Researcher: This site on a YHS domain-containing protein from Alphaproteobacteria mixes exposed hydrophobic side chains with charged ones, so a binder has to cover greasy surface without stranding charges away from water. I am starting from a helical minibinder of 71 residues.

Target: MNKSLLLGAALAALMGAVQLTPSVALAYDVTSASPVNVDAQGVGLRGYDPVAYFTEGAPAVGNSDFSAEHEGATYWFASAGNRDAFVAEPDRYAPAYGGFCQTGAVFEKKLDGDPELWRIGDDGRLFLYISVEARDAFLSDLPGNTTAADANWPLIENRAPQDLN

Starting binder: SEKKKYMRLFDKWFEAQEKVKEEKEKGIRNIEAIKNLLESGLELVEVYKESGIKYPSMLDYAIESTEKEIQ

In silico complex, binder last:
Amino acid sequence: MNKSLLLGAALAALMGAVQLTPSVALAYDVTSASPVNVDAQGVGLRGYDPVAYFTEGAPAVGNSDFSAEHEGATYWFASAGNRDAFVAEPDRYAPAYGGFCQTGAVFEKKLDGDPELWRIGDDGRLFLYISVEARDAFLSDLPGNTTAADANWPLIENRAPQDLN
Amino acid sequence: SEKKKYMRLFDKWFEAQEKVKEEKEKGIRNIEAIKNLLESGLELVEVYKESGIKYPSMLDYAIESTEKEIQ
């Protein structure tokens, strides 16, 4: 039964890796009423560095060795310097709308924000989007959509995504 | 309420967008899915109008983009 033993061992290892590894942290929880988009460990922005968008003009994956907490989220940073910048001015760097999709707020929805789909607005806020299509649509009327998103956010920020029906 | 109606139609429209996106990523151009996406967007605009709520101009942008994909 040599082939069956080898196949069984390979399948068990693959299934074991999926089952025994810590699950990939799902940043987006439709059942959570939290105003911040965090994973099961409370980490925001899928562990991306919120400061790097401002200093590097690009997303950067953070490191859990450099972390800070702000308003119910833990953020990771690519460097101690970025962590220190965040601690000094957390409201400057924390993502707007708790790190949920800015376009979703226009429709009174809390949609996941992708750290790779971002923009720094004219007011200096970091925005995230669920898709390229959502970002492009938002940019089609930047002043009007920003006004609508900002008006809606206080109405929905403490609601679970699944309850926005 | 009128507010809940457009929120449910947003979900329908969003799901239609996800279907078209998933199929495009597989190299599939599903015309019926793209037409359904267009119809759901137009329906969402109509519900906004019936509610007396000024609808987001981004819907016009999204509908135009969908129309281009049908061509």

Modeller: Every structure and outcome here is computed, and none is measured. Initially, binder helix 1 lies along target F107, E108 and K109 and reaches L111 and I130. Helix 3 covers the other side of F107 and the target helix bearing A137. Each variant is compared with the parent sequence, meaning the best design so far.

Researcher: Should I prioritize L37K/A62L when choosing binders to make?

Modeller: Yes, predicted binding rises. Neither position had a lasting target contact. Now K37 in helix 2 forms a salt bridge with target E133, while L62 in helix 3 rests against E133 and A137. Charge pairing and added burial plausibly outweigh some lost helix 1 packing, though their shares cannot be separated. This becomes the parent sequence.

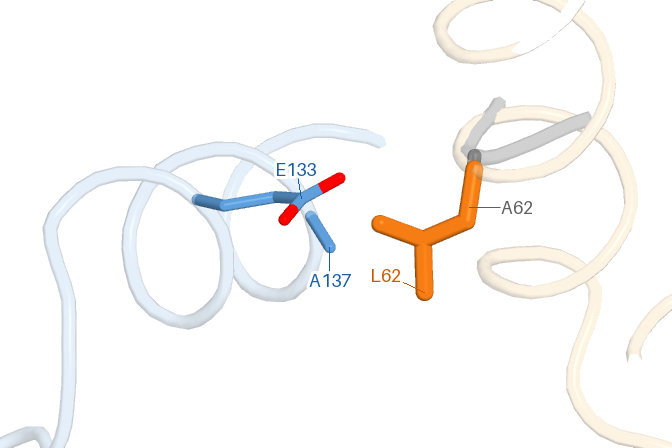
A62L beside target E133 and A137, with the old side chain gray, the new one orange and target residues blue. Throughout, dashed lines are the polar contacts of just the one model drawn; the description keeps to bonds found in a majority of the models.

Researcher: Does F14E/Q17N give the target a stronger partner?

Modeller: No, a far weaker one is predicted, with no reliable placement on the target. In the parent sequence, helix 1 sets F14 against target I130, and Q17 grazes E133. A carboxylate would suit that hydrophobic neighbour poorly, but asparagine's weaker helix preference could also contribute.

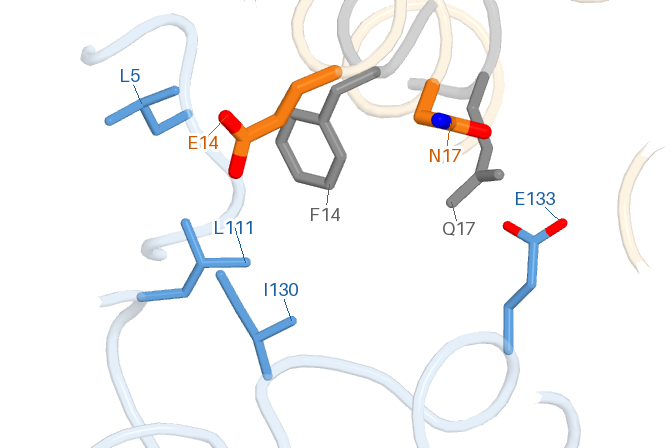
F14E/Q17N with target L5, L111, I130 and E133.

Researcher: Briefly, F10L/Q17N and binding?

Modeller: The pair sharply impairs predicted binding. In helix 1, L10 still meets target F107 and K109, and N17 still brushes E133. Around them, however, binder M7 loses its packing with E108 and K109, and F14 trades I130 for F107. The smaller leucine may seat the helix differently, although Q17N is also a suspect.

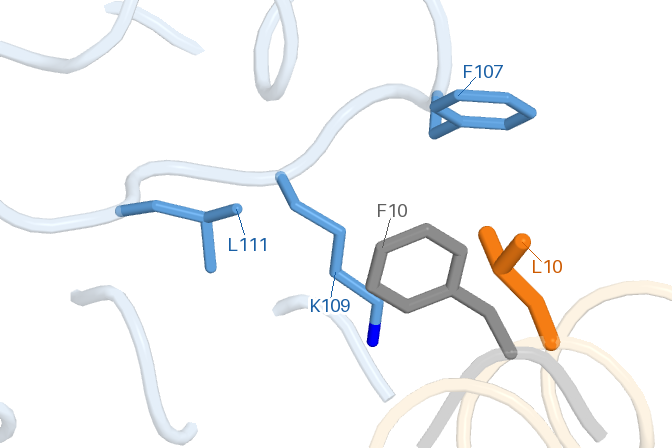
F10L with target F107, K109 and L111.

Researcher: Is M7L/Y48R neutral for binding?

Modeller: No, it is predicted to be very detrimental, and no trustworthy complex emerges. M7 in helix 1 had nestled among target E108, K109, L164 and N165, while Y48 in helix 2 skimmed F107. Branched leucine may fit less easily than flexible methionine, or arginine may bring unwelcome charge near the target's ring.

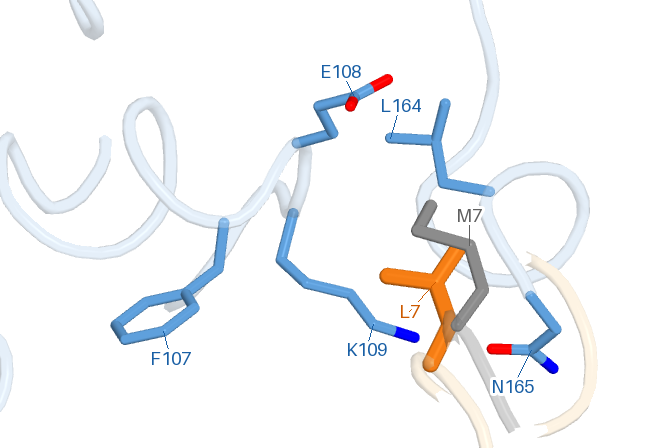
M7L with target F107, E108, K109, L164 and N165.

Researcher: Verdict on M7W/Y48W/Y61H?

Modeller: Strongly detrimental in the prediction. Both tryptophans press on target F107, but W7 gives up methionine's contacts with E108 and L164, and binder K3 loses its salt bridge to E108. In helix 3, H61 keeps tyrosine's contacts with target A137 and S140 but drops D136. Extra bulk around F107 apparently fails to compensate.

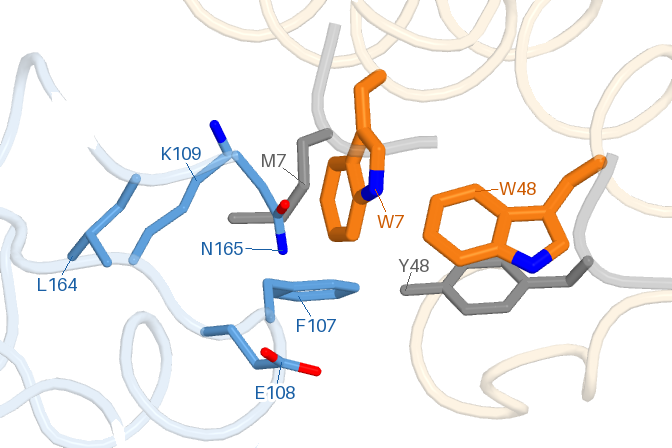
M7W/Y48W with target F107, E108, K109, L164 and N165.

Researcher: Should K4E/Y48H/Y61F be a priority?

Modeller: No, predicted binding falls steeply, leaving the binding mode uncertain. K4 in helix 1 had lain lightly against N165, the target's last residue, so glutamate might be repelled by the terminal carboxylate. The other mutations alter the rings beside target F107 and A137, and no single cause stands out.

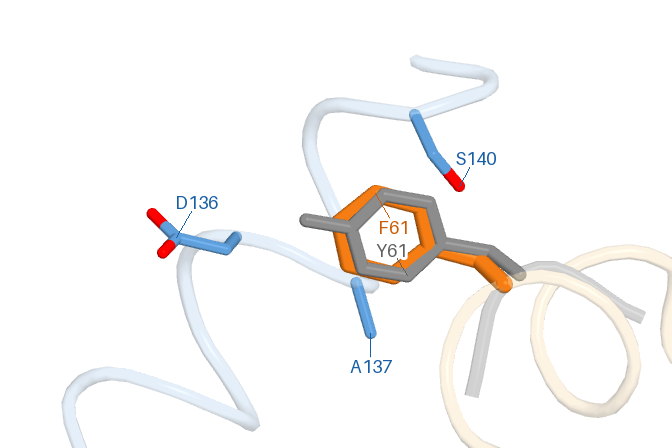
Y61F with target D136, A137 and S140.

Researcher: Would Y6I/K21R make a stronger partner?

Modeller: Yes, a stronger one is expected. Both sit in helix 1. Y6 only grazed target E108 in the parent sequence, and I6 has no persistent contact. R21 brushes S131 where lysine brushed I130. Binder F10 regains contact with target L111, hinting at better seating, but these small differences hardly explain the gain. This is the new parent sequence.

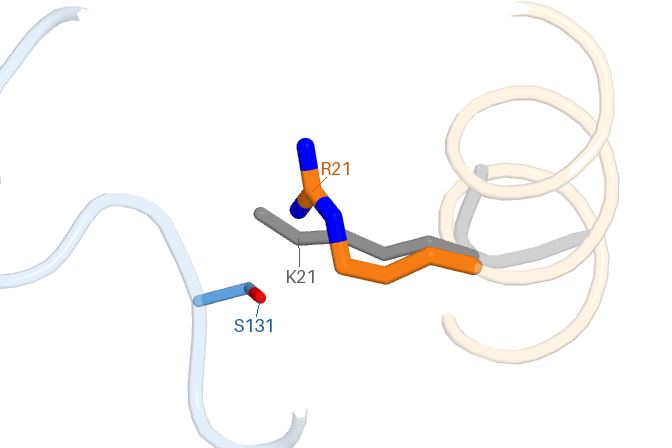
K21R near target S131, with the old binder laid onto the new pose.

Researcher: Briefly, what does K26E/L59R do to binding?

Modeller: It badly impairs predicted binding, and the binder finds no dependable position. K26 in helix 1 had no regular target contact, whereas L59 in helix 3 lay against target F107. Putting a charge into that hydrophobic contact is the likelier problem, though it is not isolated.

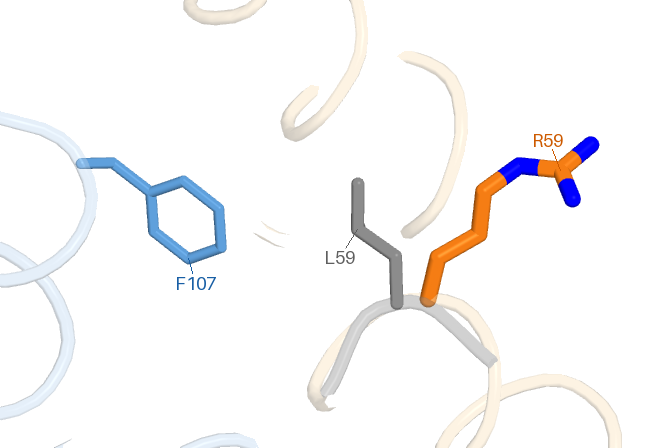
L59R with target F107.

Researcher: Is S57K/M58L a neutral change?

Modeller: Yes, about neutral in the prediction. At the start of helix 3, serine's hydrogen bond to target D141 gives way to a glancing lysine contact. L58 loses target T103 but retains V106, F107, A137 and N145, and binder W13 picks up F107. Leucine seems to supply enough hydrophobic cover here. The parent sequence stays.

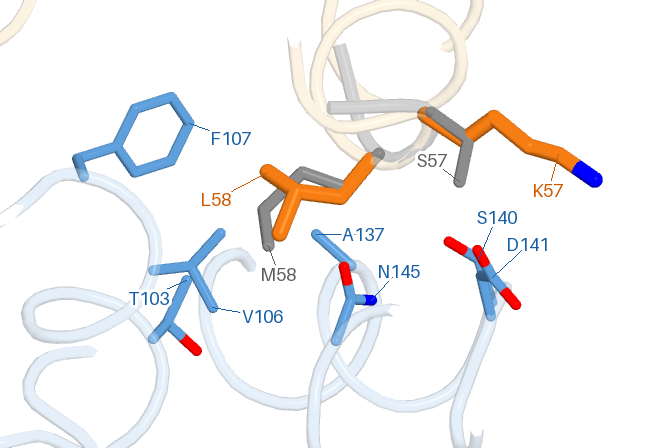
S57K/M58L with target T103, V106, F107, A137, S140, D141 and N145.

Researcher: Your verdict on K37L/Y48F/Y61W?

Modeller: Very detrimental, as modelled. L37 cannot pair with target E133, and F48 loses tyrosine's light touch on F107. W61 still covers D136, A137 and S140, but the binder shifts. Its K24 takes over the E133 salt bridge, while K3 and M7 disengage from target E108. The replacement bridge seems insufficient to offset the rearrangement.

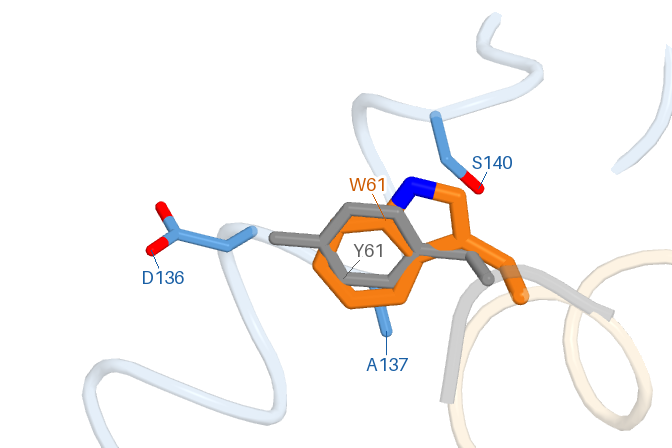
Y61W with target D136, A137 and S140.

Researcher: Should I prioritize F14R/L62N?

Modeller: No, predicted binding drops a long way. R14 keeps phenylalanine's contact with target I130 but loses L111, and N62 only skims E133 and A137, where leucine packed. Both mutations put polar groups in place of hydrophobic cover, a plausible reason for the loss.

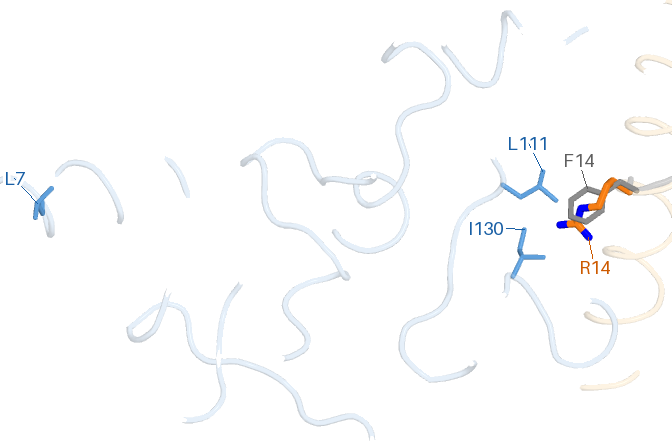
F14R with target L7, L111 and I130.

Researcher: Does E23D/E39D give a stronger partner?

Modeller: No, a roughly equivalent one is predicted. These positions in helices 1 and 2 do not engage the target before or after, and shortening them preserves their charge. The parent sequence is kept.

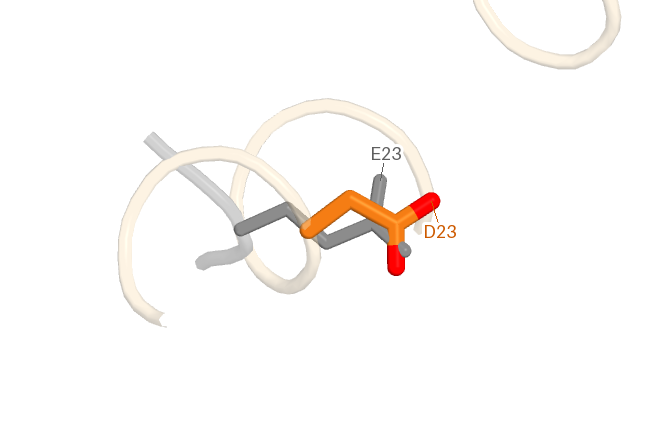
E23D, with no target residue close enough to be drawn.

Researcher: In brief, Q17S/V45I/K49E and binding?

Modeller: Together they improve predicted binding. S17 brushes target E133 as glutamine did, and positions 45 and 49 in helix 2 stay clear of the target. The contacts do not explain the gain, which could come from the binder's own packing or charge balance. All three mutations enter the parent sequence.

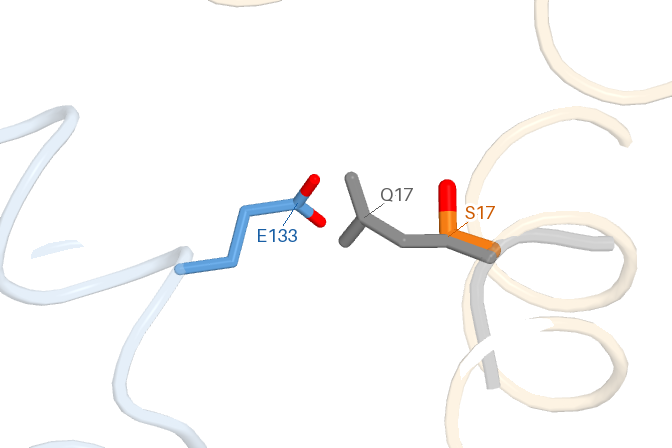
Q17S with target E133.

Researcher: Is F10L/P56R neutral?

Modeller: No, it is computed to be highly detrimental. L10 holds target F107 but loses K109, and binder F14 leaves I130, as it did with the earlier F10L. In the loop before helix 3, proline had covered target V106 and F107, whereas arginine makes no lasting contact. Either mutation could loosen the enclosure around F107.

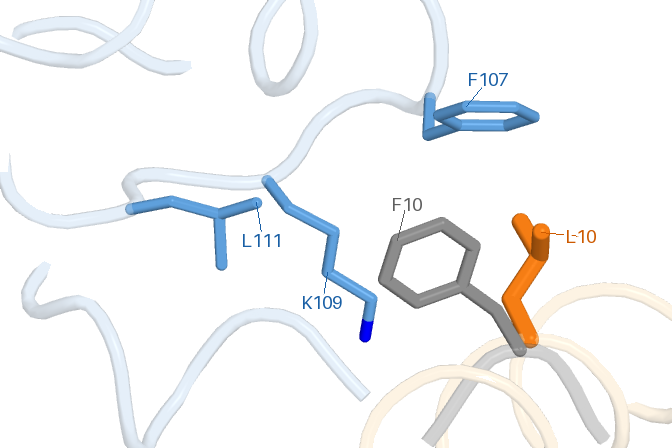
F10L with target F107, K109 and L111.

Researcher: Verdict on D11E/Y61F?

Modeller: Detrimental to predicted binding. E11 in helix 1 preserves aspartate's salt bridge to target K109, and F61 meets D136, A137 and S140 as tyrosine did. With those partners unchanged, the cause is unclear. The longer acid or the missing hydroxyl might matter.

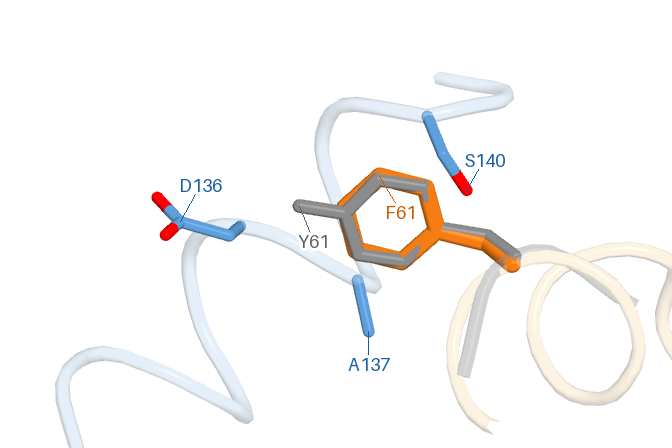
Y61F with target D136, A137 and S140.

Researcher: Is K4H/M7Q worth prioritizing?

Modeller: There is no particular reason to, since predicted binding is about unchanged. H4 turns a marginal contact with target N165 into packing and a hydrogen bond to its backbone. Q7 gives up packing with E108 and L164, stays against K109 and N165, and hydrogen bonds to K109 and the F107 backbone. Polar bonds may make up for the lost packing. The parent sequence stands.

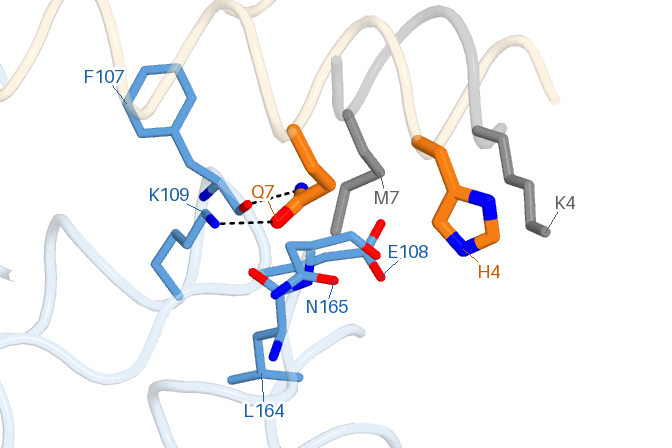
K4H/M7Q with target F107, E108, K109, L164 and N165.

Researcher: Would K3Y/R21Y/S57P give the target a stronger partner?

Modeller: No, a much weaker one is predicted. Y21 sits more firmly on target S131 than arginine did, but Y3 replaces the E108 salt bridge with a hydrogen bond. P57 loses serine's bond to D141, and binder L59 leaves target F107. Since S57K/M58L also gave up the D141 bond without a clear cost, I suspect proline's backbone constraint or the lost salt bridge.

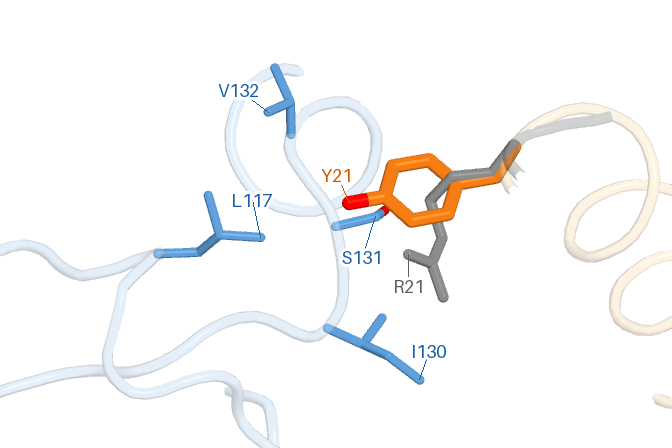
R21Y with target L117, I130, S131 and V132, with the old binder laid onto the new pose.

Researcher: Which design comes out best overall?

Modeller: The one carrying Y6I/Q17S/K21R/L37K/V45I/K49E/A62L. It is predicted to bind far better than the start, with a confidently modelled interface.

Final binder: SEKKKIMRLFDKWFEASEKVREEKEKGIRNIEAIKNKLESGLELIEVYEESGIKYPSMLDYLIESTEKEIQ

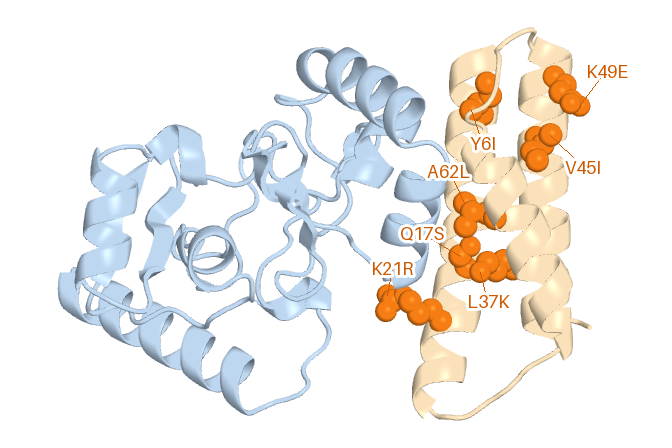
The final complex, with the target pale blue, the binder pale orange and side chains that differ from the start as orange spheres.

Researcher: What does this target want from a binder?

Modeller: The predictions favor hydrophobic cover edged with complementary charges. Binder F10, P56, M58 and L59 surround target F107, F14 covers L111 and I130, and Y61 and L62 lie over A137. Position 58 seems to accept leucine. Position 7 appears to suit a flexible, unbranched side chain, either methionine or, alongside H4, glutamine. At the rim, binder K3, D11 and K37 pair with target E108, K109 and E133, and S57 bonds to D141. Binder E69 remains close to the like-charged E133, a possible repulsion left unexplored.

The predictions disfavor charged or polar replacements at binder positions 14, 56, 59 and 62, leucine at 10, asparagine at 17, and replacing Y48 or Y61, even with other rings. Each of those mutations came with others, so these cautions are inferences about individual positions.